# Side-chain swaps in a nanobody against a Streptomyces polyprenyl synthetase

The target was a polyprenyl synthetase from Streptomyces.

Target sequence: MSQPTPVLSDDTRTLLLQVADTLDRVQPGAAMHEAIRLARPLVLAERLHGPTEAAFAAEQDLLAAMPPVRDRQTRGEYAALLRLIVQGVAA

Starting nanobody, numbered sequentially along the chain: QLQLQESGPGLVKPSETLSLTCTVSGGSVIDDLYYWGWIRQPPGKGLEWIGDIDVDGDANYNPSLENRVTISVDTSKNQFSLKLSSVTAADTAVYYCARSGIGRFRGLDFDVRGQGTLVTVSS

This is the structural model for those sequences.
Amino acid sequence: MSQPTPVLSDDTRTLLLQVADTLDRVQPGAAMHEAIRLARPLVLAERLHGPTEAAFAAEQDLLAAMPPVRDRQTRGEYAALLRLIVQGVAA
Amino acid sequence: QLQLQESGPGLVKPSETLSLTCTVSGGSVIDDLYYWGWIRQPPGKGLEWIGDIDVDGDANYNPSLENRVTISVDTSKNQFSLKLSSVTAADTAVYYCARSGIGRFRGLDFDVRGQGTLVTVSS
Repeated sequence: MSQPTPVLSDDTRTLLLQVADTLDRVQPGAAMHEAIRLARPLVLAERLHGPTEAAFAAEQDLLAAMPPVRDRQTRGEYAALLRLIVQGVAA
Repeated sequence: QLQLQESGPGLVKPSETLSLTCTVSGGSVIDDLYYWGWIRQPPGKGLEWIGDIDVDGDANYNPSLENRVTISVDTSKNQFSLKLSSVTAADTAVYYCARSGIGRFRGLDFDVRGQGTLVTVSS
């Protein structure tokens, strides 16, 4: 299976930054949780597209771009990772 | 355990603004997993969704009310509020604040609800 450089759509880049912005604004020192990683894409995709098939696709694209939460990772650390991903520098 | 408590005037004059506050205890209004909303029930009628707001301050309103409604959050007091402008007798109802989980959107599908407060619009 090839490992192409992720090609993030403009929508996915925008939504990743919105996730990161919330994590930095709201309790950045608190633990990041997988439940938040799974829930935020749904909220943001439906905000952008309404409850449509386009929203489902946007949700999946956003989730695919969001790494699993690591042990002891804070919300702020996760936000920083997302910002690096948007810039194409995160491994 | 999470509790929601409505507060505000029970009597509002026509053309004025209805203003209610919901105080959240046993949980946080700044929670990424939930929407915080308002519903109402006019006398003898069914429940009506007014709107809700999320952690980012993004509000969604019933289209029939959106020109007159504002929902906001006060994180320092762990509260969210409703303002409904230019009220008439048709706005007389029991008003409830409520919490709904993500994926339970635009409606009466909430998991926690306040006790409700009657607001009467009368001269």

All structures and binding outcomes here were computed, and none was measured.

## L33F

The binder's L33, in CDR1, rested against A35 and I36 in a target helix. Swapping it for phenylalanine was predicted to destabilize the complex, so leucine stayed. The variant could not be placed reliably on the target, but a rigid ring may have fitted this small hydrophobic patch less well than leucine.

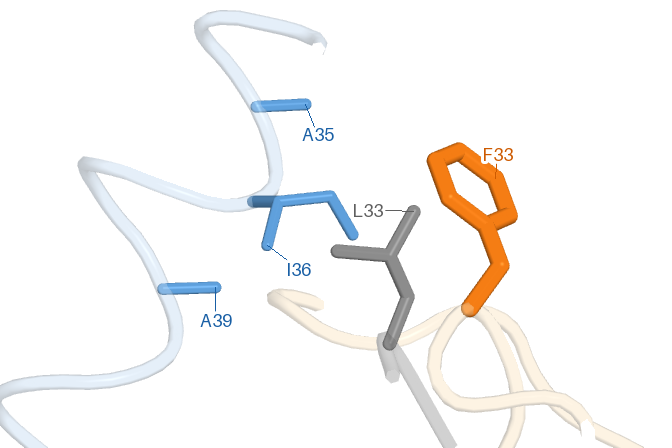
L33F near target A35, I36 and A39, with the old side chain in gray, the new one in orange and target residues in blue. Throughout, dashed lines are the polar contacts of just the one model drawn; the discussion ignores those that don't recur across predictions.

## D58I

In CDR2, isoleucine replaced D58, which lay against the target's R47 and formed a salt bridge with it. This variant was predicted to bind much more tightly and became the best design so far.

I58 still leaned on R47. Elsewhere, binder R106 gained a salt bridge to target E46, while binder V55 lost a backbone hydrogen bond to target R25. Since the binder's D54 and D56 already paired with R47, another acid may have added more charge crowding than attraction.

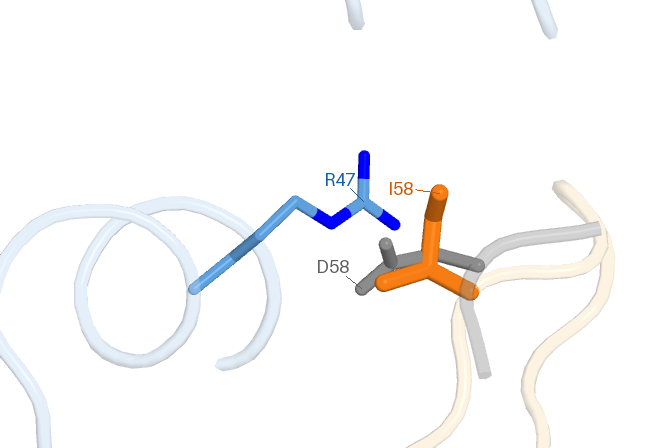
D58I beside target R47.

## I102V

This swap shortened I102 in CDR3, which touched the target's A39, L42 and V43. The predicted effect was strongly negative, and the swap was dropped. Valine reached L42 and V43 but not A39. Poorer coverage of that hydrophobic surface probably outweighed a new contact between binder V55 and target V26.

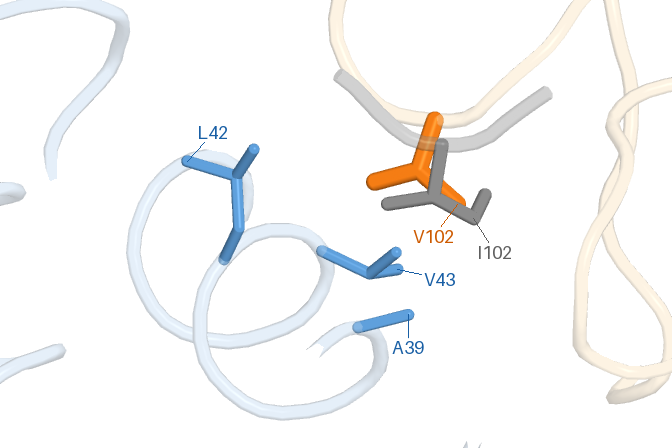
I102V with target A39, L42 and V43.

## D109I

The binder's D109, a CDR3 residue with no lasting target contact, became isoleucine. Predicted binding was essentially unchanged, and aspartate was retained. Isoleucine did not engage the target either, which likely explained the indifference.

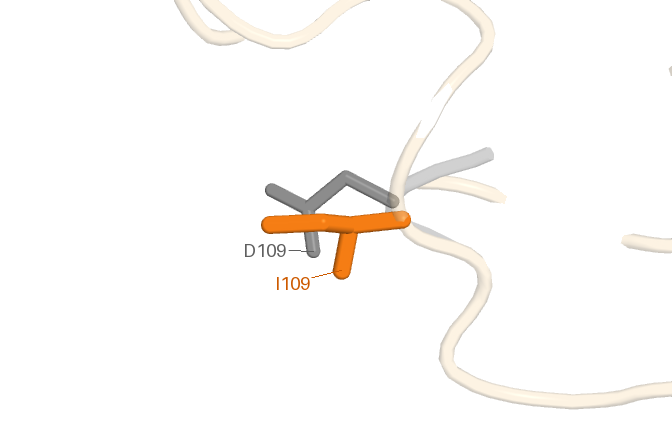
D109I, with no target residue close enough to show.

## L33Y

Tyrosine took the place of binder L33, the leucine against target A35 and I36. The swap was expected to hurt badly and was not kept. No dependable binding geometry emerged. The ring's bulk was a plausible cause, perhaps compounded by bringing a hydroxyl onto a nonpolar surface.

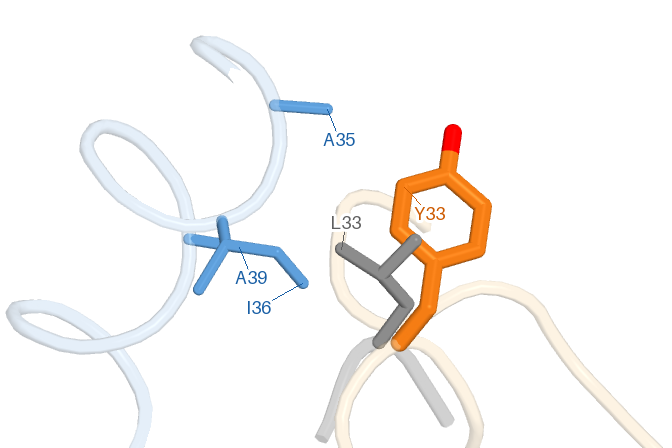
L33Y near target A35, I36 and A39.

## I30L/G101P/G103R

These swaps spanned CDR1 and CDR3. The binder's I30 grazed target V26, its G103 grazed target L42, and its G101 had no consistent partner. Together they were predicted to stabilize the complex, and all three were carried forward.

L30 and R103 made the same faint contacts, and P101 stayed off the target, so contacts did not explain the gain. Replacing flexible glycines may have steadied CDR3, but no single swap could be credited.

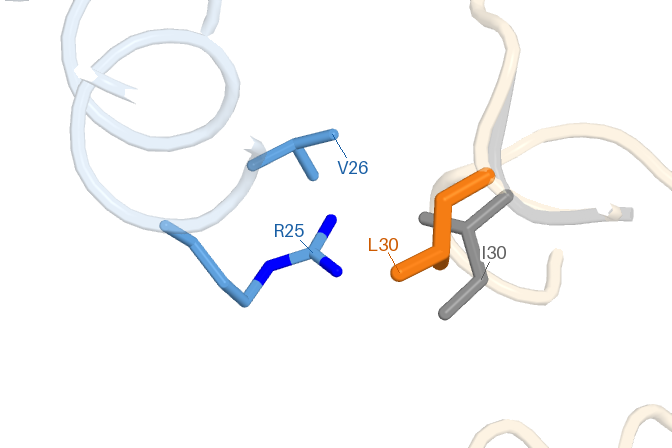
I30L near target R25 and V26.

## I102V alongside P101 and R103

Now flanked by proline and arginine, binder I102 touched target A39 and V43, and it was again changed to valine. The predicted effect was positive, making this the best design so far.

V102 covered A39, L42 and V43, and binder D32 gained contact with target I36. The preceding swaps had perhaps changed how the loop presented this side chain. In both comparisons, the favored residue was the one that reached across the whole patch.

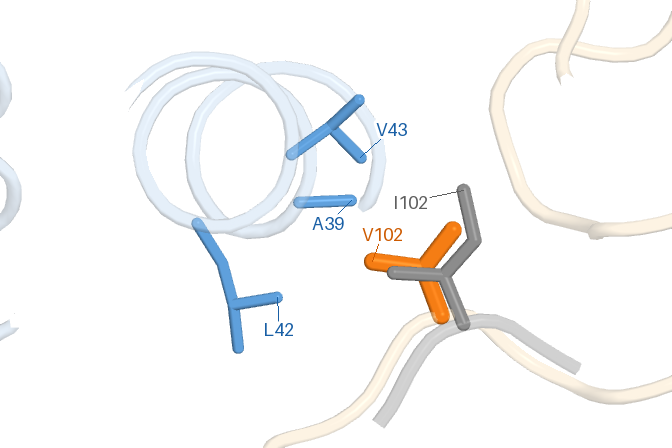
I102V among target A39, L42 and V43.

## D54L/D56Q/R104M

Three charged binder residues became neutral. D54 had paired with target R47, while D56 had hydrogen-bonded to target T22 and formed salt bridges with R25, R40 and R47. In CDR3, R104 had lain against target L42 and F56 and paired with E59.

The variant was predicted to bind far more weakly and was set aside. Its position on the target was uncertain. Lost charge pairing was the likely cause, though the swaps' shares could not be separated.

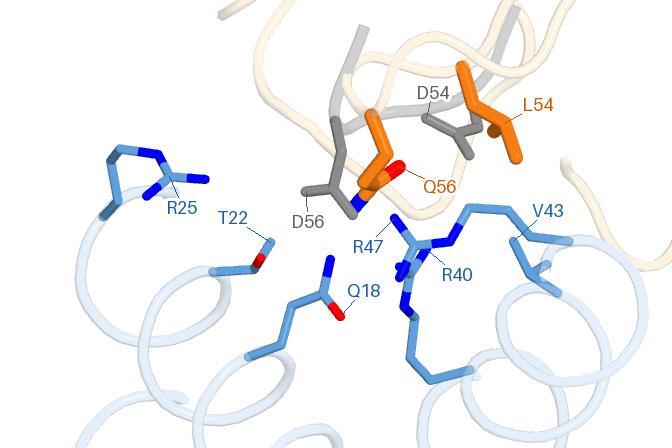
D54L/D56Q with target Q18, T22, R25, R40, V43 and R47.

## D56E

Glutamate lengthened binder D56, the acid held among target T22, R25, R40 and R47. This was expected to hurt, so aspartate remained. E56 kept the T22 hydrogen bond and the bridges to R40 and R47 but lost R25, while binder L30 settled against target V26. The longer side chain apparently placed the same charge less well among the arginines.

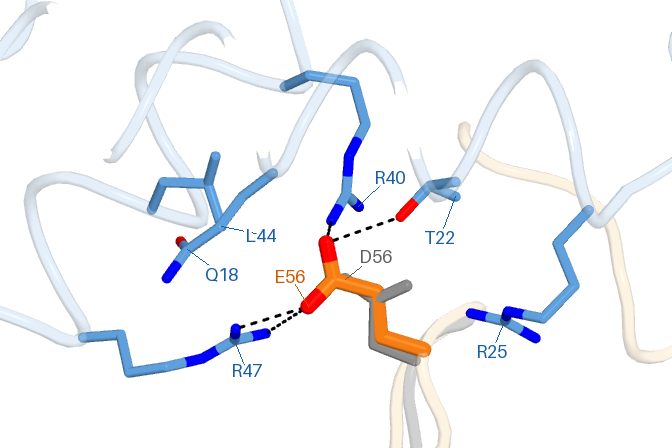
D56E with target residues including T22, R25, R40 and R47.

## I58Q

The binder's I58, resting on target R47, was swapped for glutamine. The predicted effect was roughly neutral, and isoleucine stayed. Q58 lay against R47 too, suggesting that the earlier benefit of D58I came more from removing aspartate than from adding a hydrophobic group.

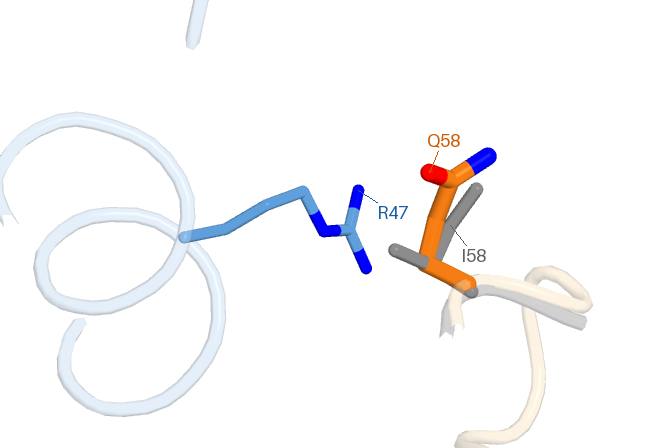
I58Q beside target R47.

## L33Y/V55Y/V102L

This variant enlarged three hydrophobic binder residues: L33 on target A35 and I36, V55 on target V26, and V102 on target A39, L42 and V43. It was predicted to destabilize the complex severely and was discarded. There was no trustworthy model of its contacts. L33Y had been very unfavorable alone and might have sufficed, so little could be concluded about the other swaps.

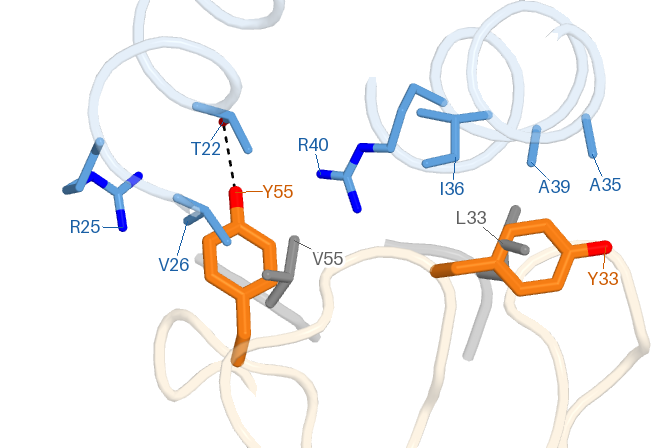
L33Y/V55Y with target residues including T22, V26, A35 and I36.

## L33F/Y35F/I58D

Before these swaps, binder L33 touched target A35 and I36, binder Y35 in CDR1 touched target V43, and binder I58 touched target R47. The combination was expected to hurt greatly and was not adopted.

F33 sat on I36 and A39, F35 kept V43, and D58 regained its salt bridge to R47. Binder D54 also paired with target R40, and binder R103 reached target A39 and the backbone of L38. However, binder R104 lost target F56 and E59. Earlier single swaps had disfavored both F33 and D58, so both probably contributed, and the role of Y35F remained open.

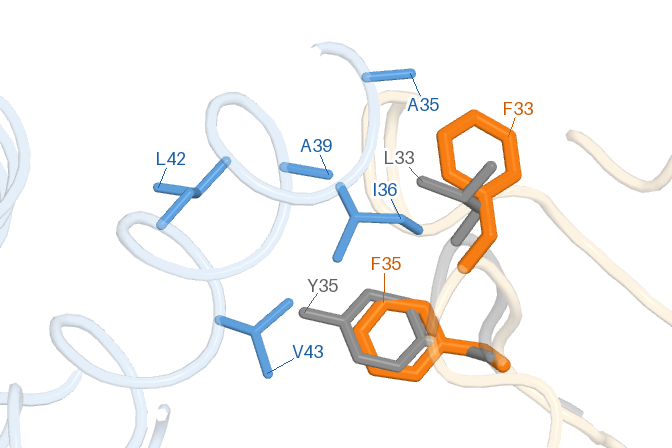
L33F/Y35F with target A35, I36, A39, L42 and V43.

## V55A

In CDR2, V55 lay against V26 in a target loop and was trimmed to alanine. Much weaker binding was predicted, so valine stayed.

A55 had no persistent contact, and the nanobody shifted. Its D32, Y35 and D56 lost their packing against target I36, V43 and T22, respectively. Valine therefore seemed to help seat the surrounding interface.

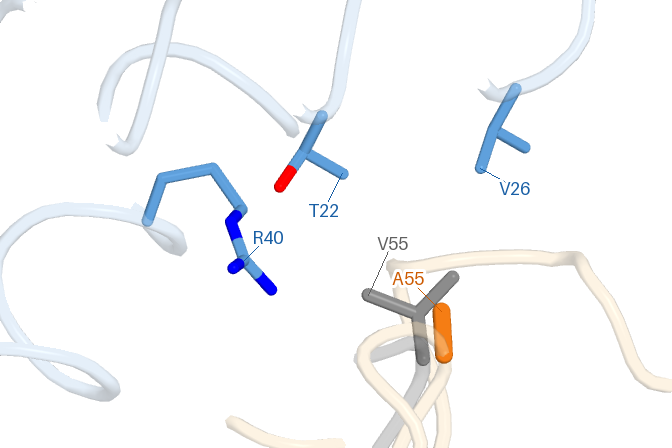
V55A near target T22, V26 and R40.

## D56K

Lysine reversed the charge of binder D56, the partner of target T22, R25, R40 and R47. The predicted effect was sharply negative, and the swap was rejected. No credible bound arrangement was found, but a positive side chain would presumably be repelled by those arginines.

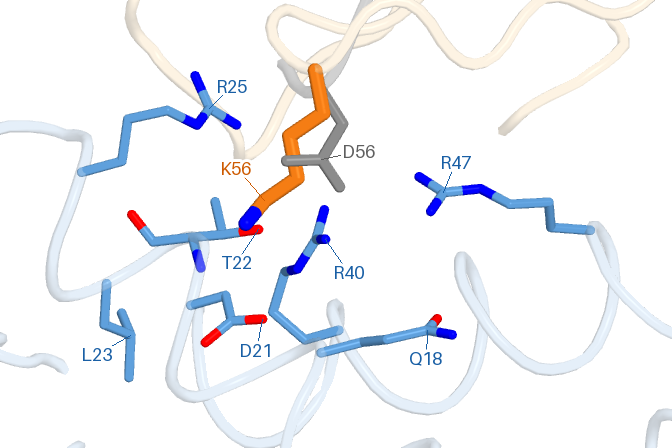
D56K laid onto the earlier design's pose, near target T22, R25, R40 and R47.

## D56Q

The same binder aspartate, between target T22 and the arginine cluster, became glutamine with no accompanying swaps. This was predicted to destabilize the complex greatly, and D56 stayed. The variant's placement was unresolved. An amide can hydrogen-bond but cannot form salt bridges, so the result pointed to a need for negative charge here.

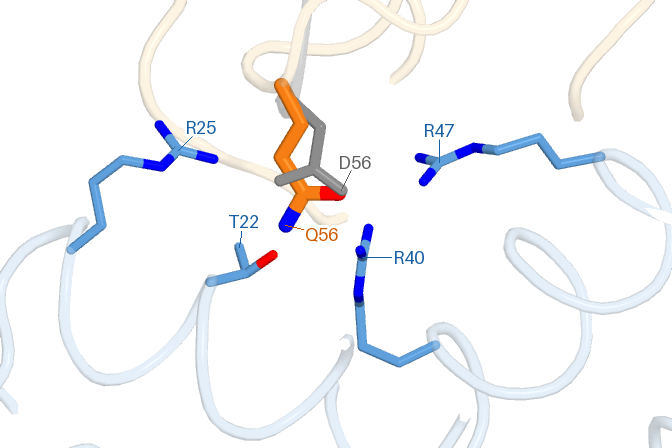
D56Q laid onto the earlier design's pose, with target T22, R25, R40 and R47.

## N60R

Arginine replaced N60, a CDR2 residue without a regular target contact. The swap was expected to help, and the variant became the best design so far. R60 formed a salt bridge with target E46, although binder Y35 lost contact with target V43. Arginine's length and charge probably let it engage an acid that asparagine could not reach.

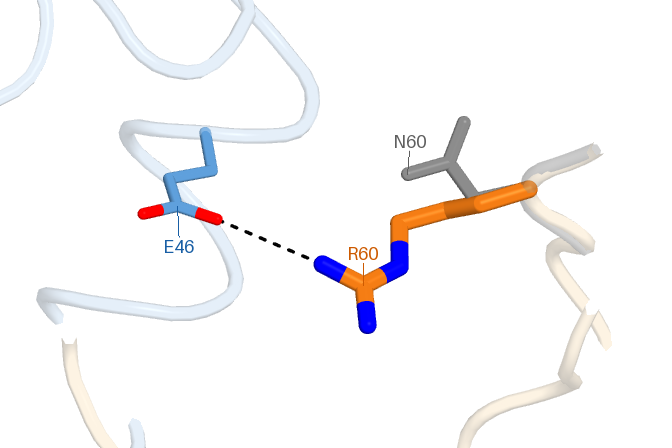
N60R beside target E46.

## R60P

The binder's R60, paired with target E46, was changed to proline. This variant was predicted to bind far more weakly, so arginine was kept.

P60 no longer engaged the target. Binder D54 gained a bridge to target R40, but binder D32, V102 and R104 lost contact with target R40, L42 and F56, respectively. Besides removing the charge, proline may have distorted the backbone.

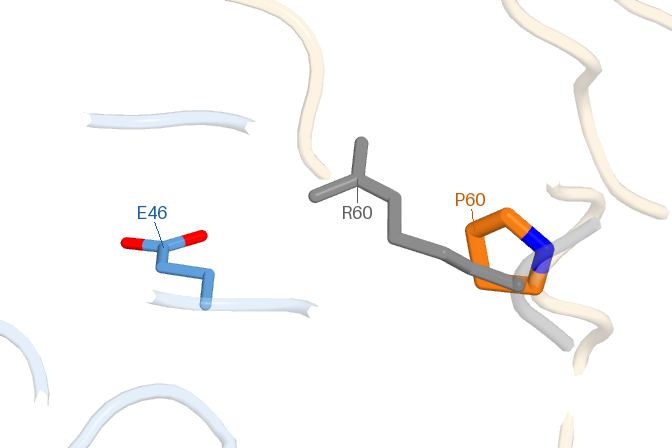
R60P beside target E46.

## What this target wants from a binder

The best design overall carried I30L/D58I/N60R/G101P/I102V/G103R. It was predicted to bind much more tightly than the starting nanobody, with a confidently modelled interface.

Final sequence: QLQLQESGPGLVKPSETLSLTCTVSGGSVLDDLYYWGWIRQPPGKGLEWIGDIDVDGIARYNPSLENRVTISVDTSKNQFSLKLSSVTAADTAVYYCARSPVRRFRGLDFDVRGQGTLVTVSS

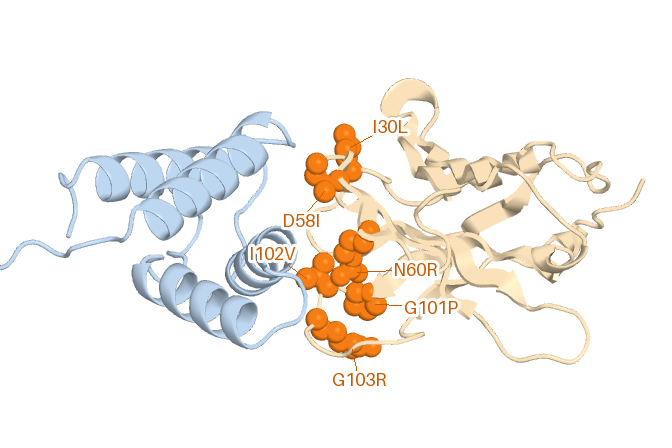
The final complex, with the target in pale blue, the binder in pale orange and side chains that differ from the start as orange spheres.

The predictions favored carefully placed charges in CDR2. Binder position 56 needed aspartate to meet target T22, R25, R40 and R47, while position 58 did better with uncharged isoleucine or glutamine, and position 60 with arginine facing target E46. The final model also paired binder D32, D54 and R104 with target R75, R47 and E59, respectively, though none of these was swapped alone.

For hydrophobic contacts, the predictions favored branched aliphatic residues: binder L33 on target A35 and I36, binder V55 on target V26, and binder V102 across target A39, L42 and V43. Valine beat isoleucine at 102 only once I30L/G101P/G103R was present.

The predictions argued against aromatic rings at binder position 33, alanine at 55, a longer, neutral or positive side chain at 56, aspartate at 58 and proline at 60.